# Reading a Binder Interface on a YkgJ Family Cysteine Cluster Protein

The surface covered by this binder is rich in aromatic side chains. A loop carrying tryptophans, glycines and a tyrosine forms its centre. To one side lies a helical stretch that mixes greasy and acidic residues, and to the other a few strand residues, two of them acidic. The target is a YkgJ family cysteine cluster protein from a Chloroflexota bacterium, and the sequence used may be one domain of it.

Target sequence: MLFAIDNLPAAMSDPSKFPFKFNPSACETCRGECCRWGGYVWVTEEEIRAMAELMNLDLEAFADEYVKAAYGRLSLQERLREGEYHCCLFDPFNNRCLVYQARPEQCRTFPFWDAYRENYGLLLEICPGVSLKE

The binder is a helical minibinder of 74 residues.

Starting design: MKKYTEKEELKIVKEFLKKKGYSDEIINKLIKEAKDEKEAVDRLVIYLAEKDSKYADAPNPSLLVALLAEELEQ

This is the structural model for those sequences.
Amino acid sequence: MLFAIDNLPAAMSDPSKFPFKFNPSACETCRGECCRWGGYVWVTEEEIRAMAELMNLDLEAFADEYVKAAYGRLSLQERLREGEYHCCLFDPFNNRCLVYQARPEQCRTFPFWDAYRENYGLLLEICPGVSLKE
Amino acid sequence: MKKYTEKEELKIVKEFLKKKGYSDEIINKLIKEAKDEKEAVDRLVIYLAEKDSKYADAPNPSLLVALLAEELEQ
């Protein structure tokens, strides 16, 4: 069930199948709401390597600081900041993902997740890049 | 934007799973195995994502629970 990384298209993320559209230019000025929620960002070893290279860290050093094993998978760590969990690679002072250019497939396919196909009201509230098609 | 406390999240995801017909026995077991409310929410969300492909792409417990809360009101 693993879906493609940068070299292959994400088979389950066809934007034409959603009732909303996404303008990625909005990410340039966004508060980073998608990174300000607790949870898991599932990552492959190849994605970990790409992020480590972007940060100029050895793979082991990156994994020790930013990756955790959970539920038989690998995920980015989270950080608790003033009562909110954030992705560990989110910079809340500049509202930027430190590894945006190498972000995992899960983050690349957001907001086109099946959970939002029929219930997308929350997206309209949290993601400034999301708007309805008409 | 309003976020739920961990206690509120647990109540929401429990209610959602029960409404969808998942057994109380499994739900209670996953909660009992958790060390705290945050882990209980995580275990229930991961269970849902494993059982229902609609939620497989959305493993952000807090974000998914907020979505589930909206679905419960519908």

On the target, the central loop runs through W37, G38, G39, Y40 and W42, with Y71 nearby. The helical side includes W113, A115, Y116, L122, E125 and I126, and the strands supply E78, E84 and Y85. In the starting model, binder residues M1 and L63 lay against W37, L122 and I126, while binder lysines K3 and K38 formed salt bridges with E84 and E78. Binder I46 sat among Y40, W42 and Y71.

All structures and outcomes here are computed, read from how favorably a prediction model judged each interface, and none was measured. Each variant was built on the best design so far and replaced it only if predicted to bind better.

## E39S, I46G and P61N

This variant was a poorer predicted binder than the starting design. On helix 3, I46 had rested on the target's Y40, W42 and Y71, and G46 kept no steady contact. At the start of helix 4, P61 had touched G39 and Y40, while N61 kept only G39. S39, like E39, just grazed Y71. Glycine has no side chain to offer three aromatic rings, which probably contributed, though the three swaps were not separated.

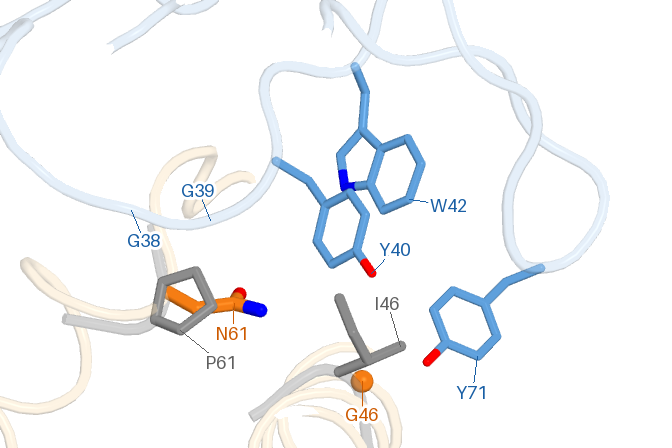
Close-up of P61N and I46G, with the old side chains gray, the new ones orange and target residues G38, G39, Y40, W42 and Y71 blue. Each close-up shows one of several predicted models, with close polar atoms joined by dashes; the description keeps to bonds found in a majority of the models.

## N60W and E70R

Predicted affinity was higher for this variant, which became the best design so far. In the loop before helix 4, N60 had made only slight contact with the target. W60 lay against C34, G39, F110 and W113, and its side chain hydrogen-bonded to the backbone of Y40. On helix 4, E70 had sat near the target's E125, two negative charges together; R70 formed a salt bridge with E125 and touched L122. The reversed charge likely helped, but the share due to each swap is unknown.

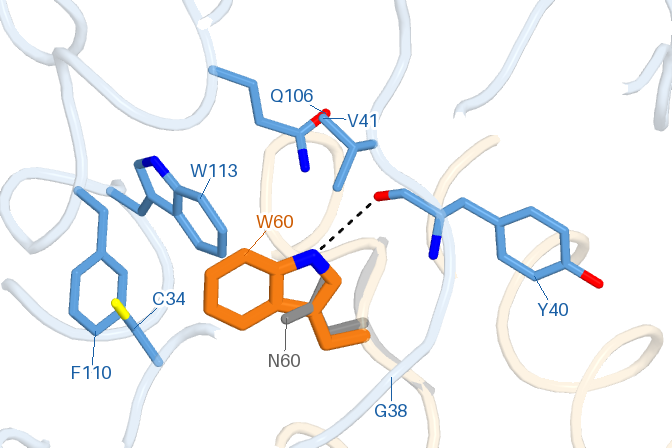
Close-up of N60W beside target residues C34, G38, Y40, V41, Q106, F110 and W113.

## E39M and S62L

The modelled interaction became far weaker. M39, on helix 3, brushed Y71 much as E39 had. On helix 4, L62 still lay against W37, as S62 had. Nearby, W60 exchanged its contact with F110 for one with V41, and P61 gained G39. These contacts don't explain so large a drop.

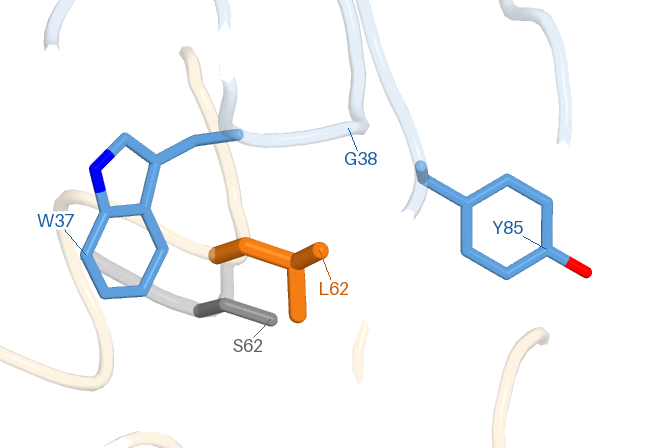
Close-up of S62L beside target residues W37, G38 and Y85.

## I46Y and D57Q

Here predicted affinity was far lower. Y46 touched W42 and Y71 but lost the contact I46 had made with Y40, and neighbouring R43 let go of Y71. In the loop before helix 4, D57 had touched M12 and W113; Q57 kept W113 and gained a side-chain hydrogen bond to the backbone of D114. The larger, more polar tyrosine may have suited its aromatic surroundings less well than isoleucine, but D57Q could equally have been responsible.

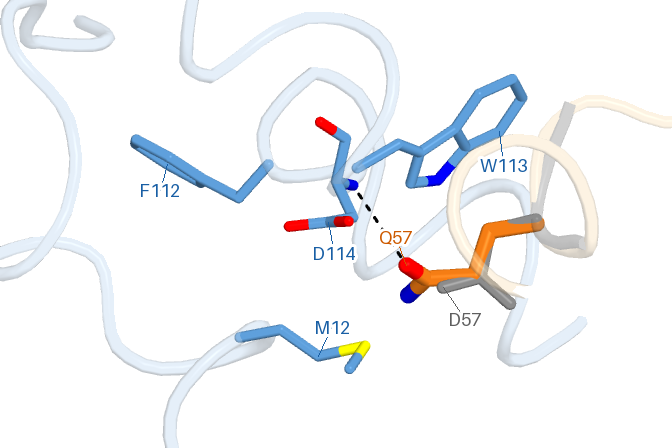
Close-up of D57Q beside target residues M12, F112, W113 and D114.

## D57E and L63I

This variant was expected to bind less well than the best design so far. E57 kept W113, lost M12 and hydrogen-bonded through its side chain to the backbone of D114. On helix 4, L63 had touched W37, L122 and I126, whereas I63 kept only W37. Isoleucine is as greasy as leucine but branches differently, so a poorer fit is a reasonable inference. The new hydrogen bond did not make up the difference.

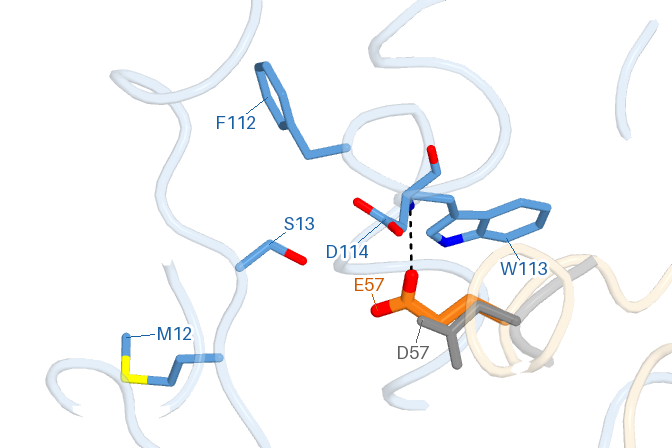
Close-up of D57E beside target residues M12, S13, F112, W113 and D114.

## D57E and L67P

The swaps were predicted to reduce affinity greatly. This time E57 sat close to D114, placing like charges together. On helix 4, L67 had touched A115, Y116 and N119, and P67 kept only Y116. K54 gained a salt bridge with E118, yet P59 lost Q106 and W113, and W60 lost F110. Proline fits poorly within a helix, a likely part of the cause, although D57E was also present.

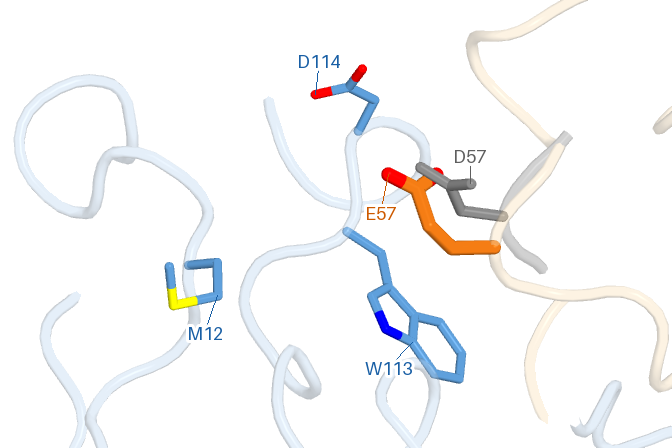
Close-up of D57E beside target residues M12, W113 and D114.

## Y55Q and A66G

This was a much poorer predicted binder. Y55, in the loop before helix 4, had rested on A115, and Q55 held no steady contact. On helix 4, G66 grazed L122 just as A66 had. Farther along, P59 and W60 lost their hydrogen bonds to the backbone of Y40. Replacing an aromatic side chain with a polar one may have loosened the loop's hold, but A66G cannot be excluded.

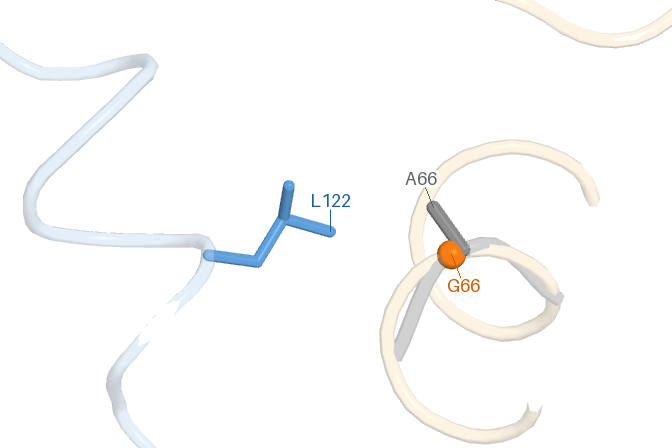
Close-up of A66G beside target residue L122.

## M1D, K3R and D42F

Predicted affinity fell by a large margin. M1, at the binder's start, had touched W37 and L122; D1 instead sat near the negative E125. R3 kept all of K3's contacts: W37, the salt bridge with E84 and the hydrogen bond to the backbone of R36. On helix 3, F42 gained W42 and Y71 but lost D42's hydrogen bond to Y40. Repulsion between D1 and E125 is a plausible contributor, not an isolated cause.

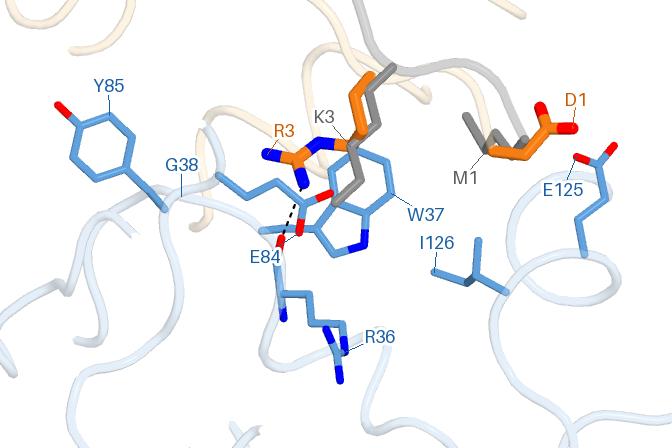
Close-up of K3R and M1D beside target residues R36, W37, G38, E84, Y85, E125 and I126.

## E39D, K54R and E71N

The modelled interaction was far weaker, despite some apparent gains. D39 formed a hydrogen bond with Y71, and N71, on helix 4, formed one with N119. In the loop before helix 4, R54 preserved K54's backbone-to-backbone hydrogen bond with A115. P59 lost its contact with Y40, but that alone hardly accounts for the size of the drop, which the contacts leave unexplained.

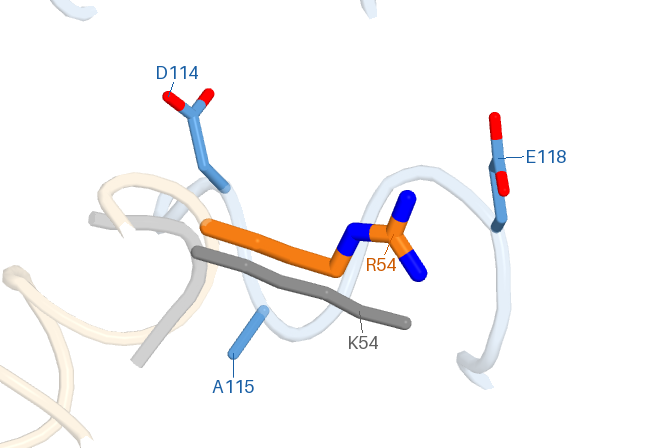
Close-up of K54R beside target residues D114, A115 and E118.

## E6D, K54R and W60R

This variant was predicted to be a weaker binder. W60's contacts with C34, G39, F110 and W113 disappeared, as did its hydrogen bond to the backbone of Y40; R60 made one to the backbone of W37 instead. R54 kept the backbone bond to A115, and D6, on helix 1, lost E6's slight touch on Y85. A positive charge may suit the largely aromatic surroundings of position 60 poorly, but three swaps came together.

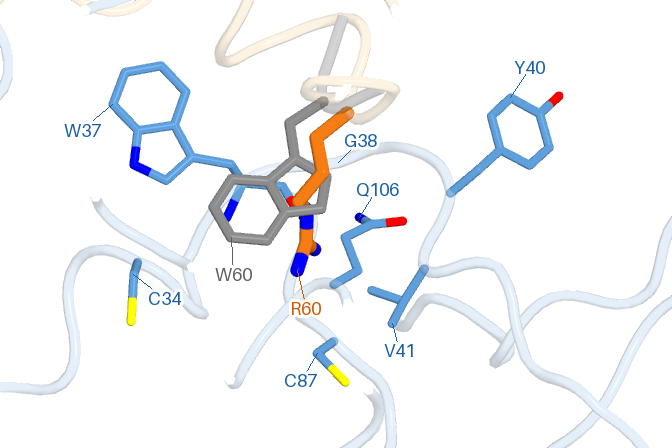
Close-up of W60R beside target residues C34, W37, G38, Y40, V41, C87 and Q106.

## P59G and V65A

The pair was expected to enhance affinity, and this variant became the best design so far. P59 had touched Y40, W42, Q106 and W113. G59 lost all that packing but kept its backbone-to-backbone hydrogen bond with Y40. On helix 4, neither V65 nor A65 held steady contact with the target. Nearby, W60 gained W37 while losing G39 and its bond to Y40. The contacts don't explain the gain, nor show which swap mattered.

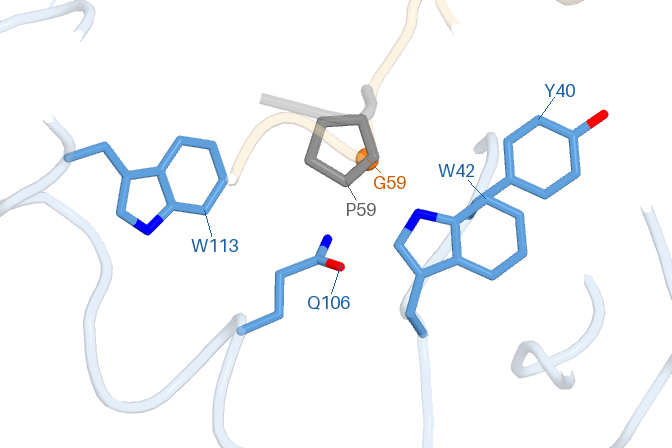
Close-up of P59G beside target residues Y40, W42, Q106 and W113.

## K54R, W60F and E71Q

Compared with the best design so far, this was a poorer predicted binder. F60 kept W37 and W113 and reached V41, but lost W60's contacts with C34 and F110. R54 kept the backbone bond to A115 while losing K54's packing there. Q71 gained a hydrogen bond with N119. Phenylalanine's smaller aromatic surface may have played a part; the other swaps leave this open.

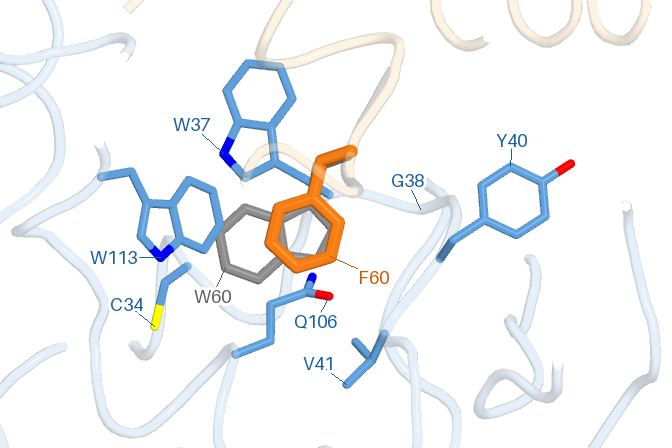
Close-up of W60F beside target residues C34, W37, G38, Y40, V41, Q106 and W113.

## E6I, L67V and R70E

Predicted affinity was far lower. E70 lost R70's salt bridge with E125 and made only slight contacts nearby. V67 kept Y116 but gave up L67's contacts with A115 and N119, while I6 held nothing steadily. K54 gained a salt bridge with E118, without rescuing the variant. Losing the opposite charge beside E125 probably hurt, although L67V and E6I were changed as well.

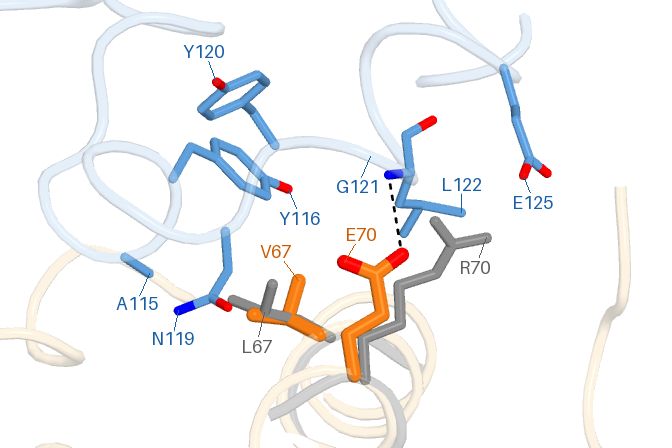
Close-up of L67V and R70E beside target residues A115, Y116, N119, Y120, G121, L122 and E125.

## V45M, W60S and L67H

The modelled interaction became stronger, making this variant the best design so far. M45, on helix 3, touched Y40, which V45 had not. S60 gave up W60's broad packing, but its side chain hydrogen-bonded to the backbone of W37 and G38. H67 kept L67's contacts with A115, Y116 and N119 and added a side-chain hydrogen bond to the backbone of A115. These polar contacts may have offset the lost packing, but the gain belongs to the set.

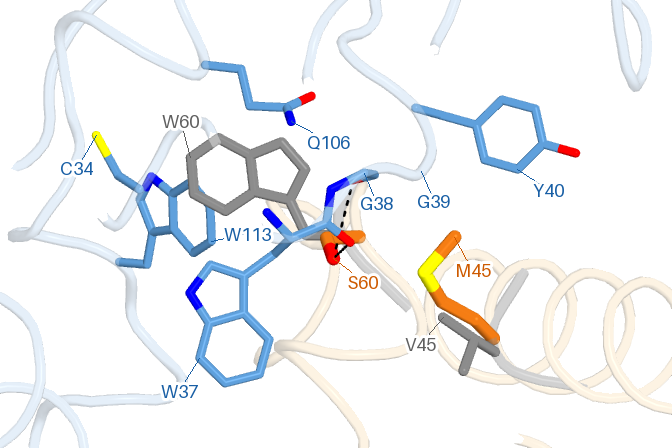
Close-up of W60S and V45M beside target residues C34, W37, G38, G39, Y40, Q106 and W113.

## S60N and R70E

A large loss of affinity was predicted. N60 kept S60's hydrogen bonds to the backbone of W37 and G38, and also touched W37. E70 lost R70's salt bridge with E125 and its contact with L122; its side chain instead hydrogen-bonded to the backbone of G121 and L122. The lost charge pairing is the likelier reason, since position 60 kept its bonds, but the test did not isolate it.

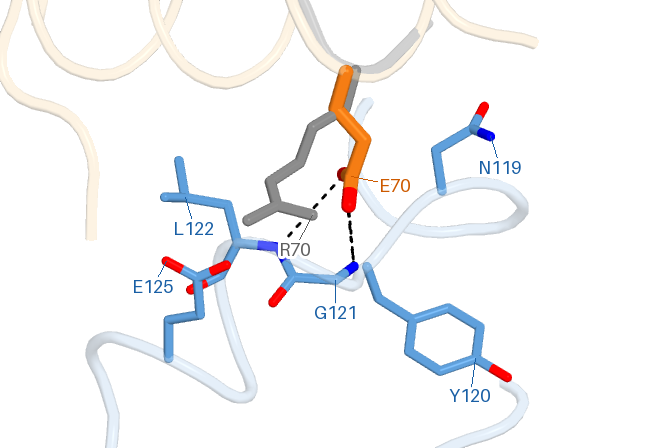
Close-up of R70E beside target residues N119, Y120, G121, L122 and E125.

## A58I and P61W

This variant was a far poorer predicted binder. In the loop, I58 gained contacts with W113 and A115 but lost A58's backbone hydrogen bond to W42. W61 kept Y40, added G39 and formed a backbone-to-backbone bond with G38. Elsewhere, R43 lost Y71, I46 lost W42 and S60 lost its bond to W37. The added bulk may have disturbed these neighbours, though either swap could be responsible.

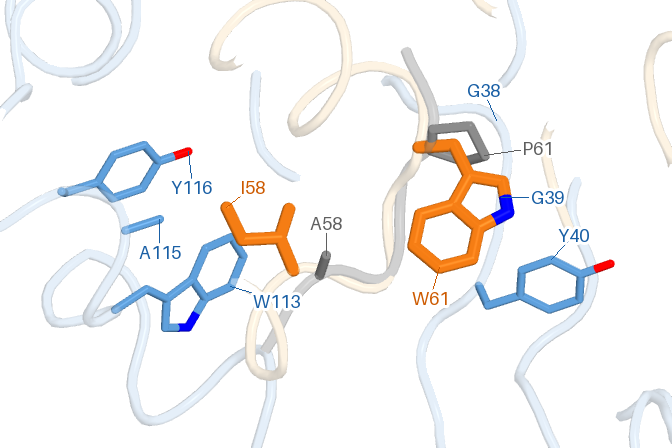
Close-up of P61W and A58I beside target residues G38, G39, Y40, W113, A115 and Y116.

## E39T and L63V

Predicted affinity was lower. T39 grazed Y71, as E39 had. V63 kept W37 but lost L63's contact with L122. M1 and K3 both came away from W37, and K3 lost its hydrogen bond to the backbone of R36. Valine is smaller than leucine and probably filled this greasy spot less well, though E39T was not tested apart.

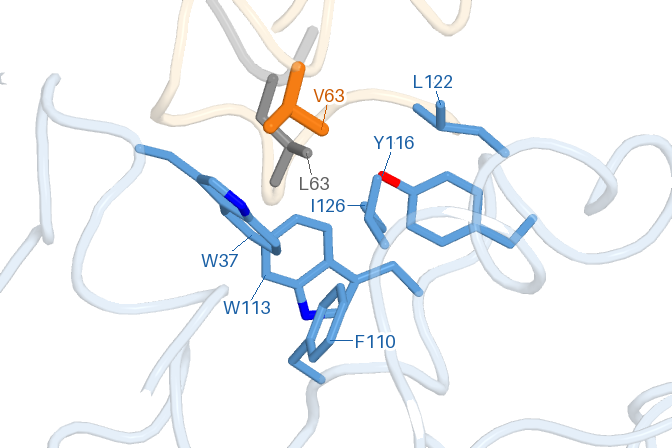
Close-up of L63V beside target residues W37, F110, W113, Y116, L122 and I126.

## K3V and D57W

The modelled interaction weakened greatly. V3 held no steady contact, so K3's salt bridge with E84, its hydrogen bond to the backbone of R36 and its packing against W37 all vanished. W57 touched W113, as D57 had. S62 and A66 also lost W37. An uncharged valine cannot pair with E84, a probable contributor alongside whatever D57W did.

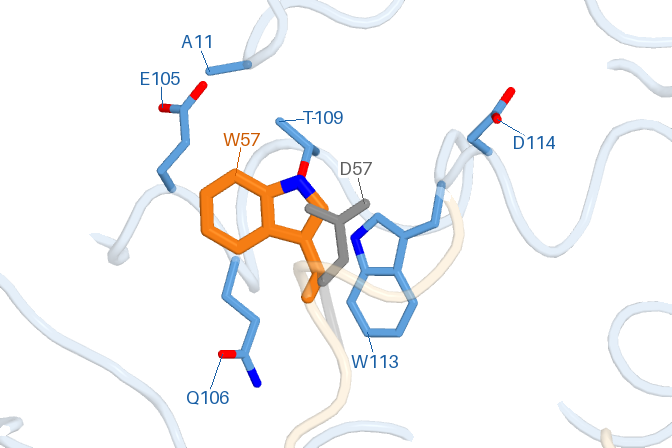
Close-up of D57W beside target residues A11, E105, Q106, T109, W113 and D114.

## K38L and L63V

This variant was expected to bind more weakly than the best design so far. L38, on helix 3, lost K38's salt bridge with E78 and its contact with Y85. V63 again kept W37 without L122, and M1 and K3 again came away from W37. Leucine cannot replace lysine's charge opposite E78, but the loss may equally reflect L63V.

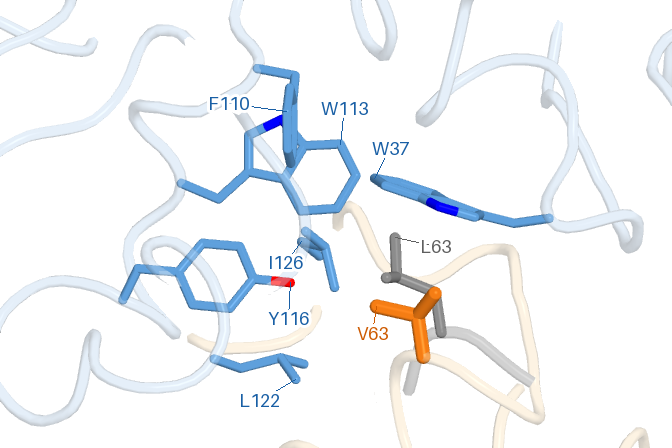
Close-up of L63V beside target residues W37, F110, W113, Y116, L122 and I126.

## The final design

The overall best was the variant that introduced V45M, W60S and L67H. It also carried P59G, V65A and E70R, and was predicted to bind far more strongly than the starting design.

Final design: MKKYTEKEELKIVKEFLKKKGYSDEIINKLIKEAKDEKEAVDRLMIYLAEKDSKYADAGSPSLLAAHLARELEQ

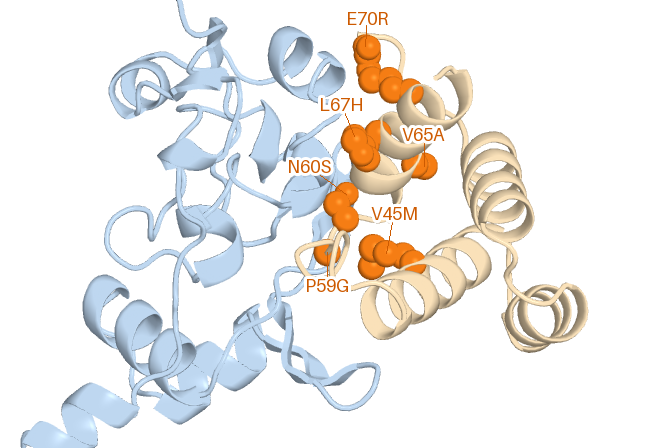
The whole final complex, with the target pale blue, the binder pale orange and the side chains that differ from the start shown as orange spheres.

## What this target wants from a binder

The predictions favor greasy side chains around the target's W37 and L122. Binder M1 and L63 fill that role, with A66 beside them. Isoleucine once and valine twice at position 63 all came in weaker variants, each with a companion swap. I46 serves the Y40, W42 and Y71 region, where glycine and tyrosine both came in losing sets.

They also favor positive charge opposite the target's acids: K3 for E84, K38 for E78 and R70 for E125. Position 70 gives the most consistent hint, since arginine arrived with a gain and both returns to glutamate came with large losses, though never alone. Arginine at position 3 kept the contacts, but its variant also changed M1 and D42, so it remains unjudged.

The loop before helix 4 is harder to read. Glycine at 59 and serine at 60 belong to the best design, yet tryptophan at 60 also came with an earlier gain, so no single side-chain type is established there. D57 outlasted glutamine, glutamate and tryptophan, always in mixed variants. At 67, histidine came with a gain, while proline and valine came with large losses.

The predictions therefore advise against acids near E125, loss of the lysines facing E84 and E78, and proline within helix 4. They also caution against counting contacts: several variants gained hydrogen bonds and still ranked lower. Since nearly every lesson rests on combined swaps, single-swap tests and laboratory binding measurements would be the natural next checks.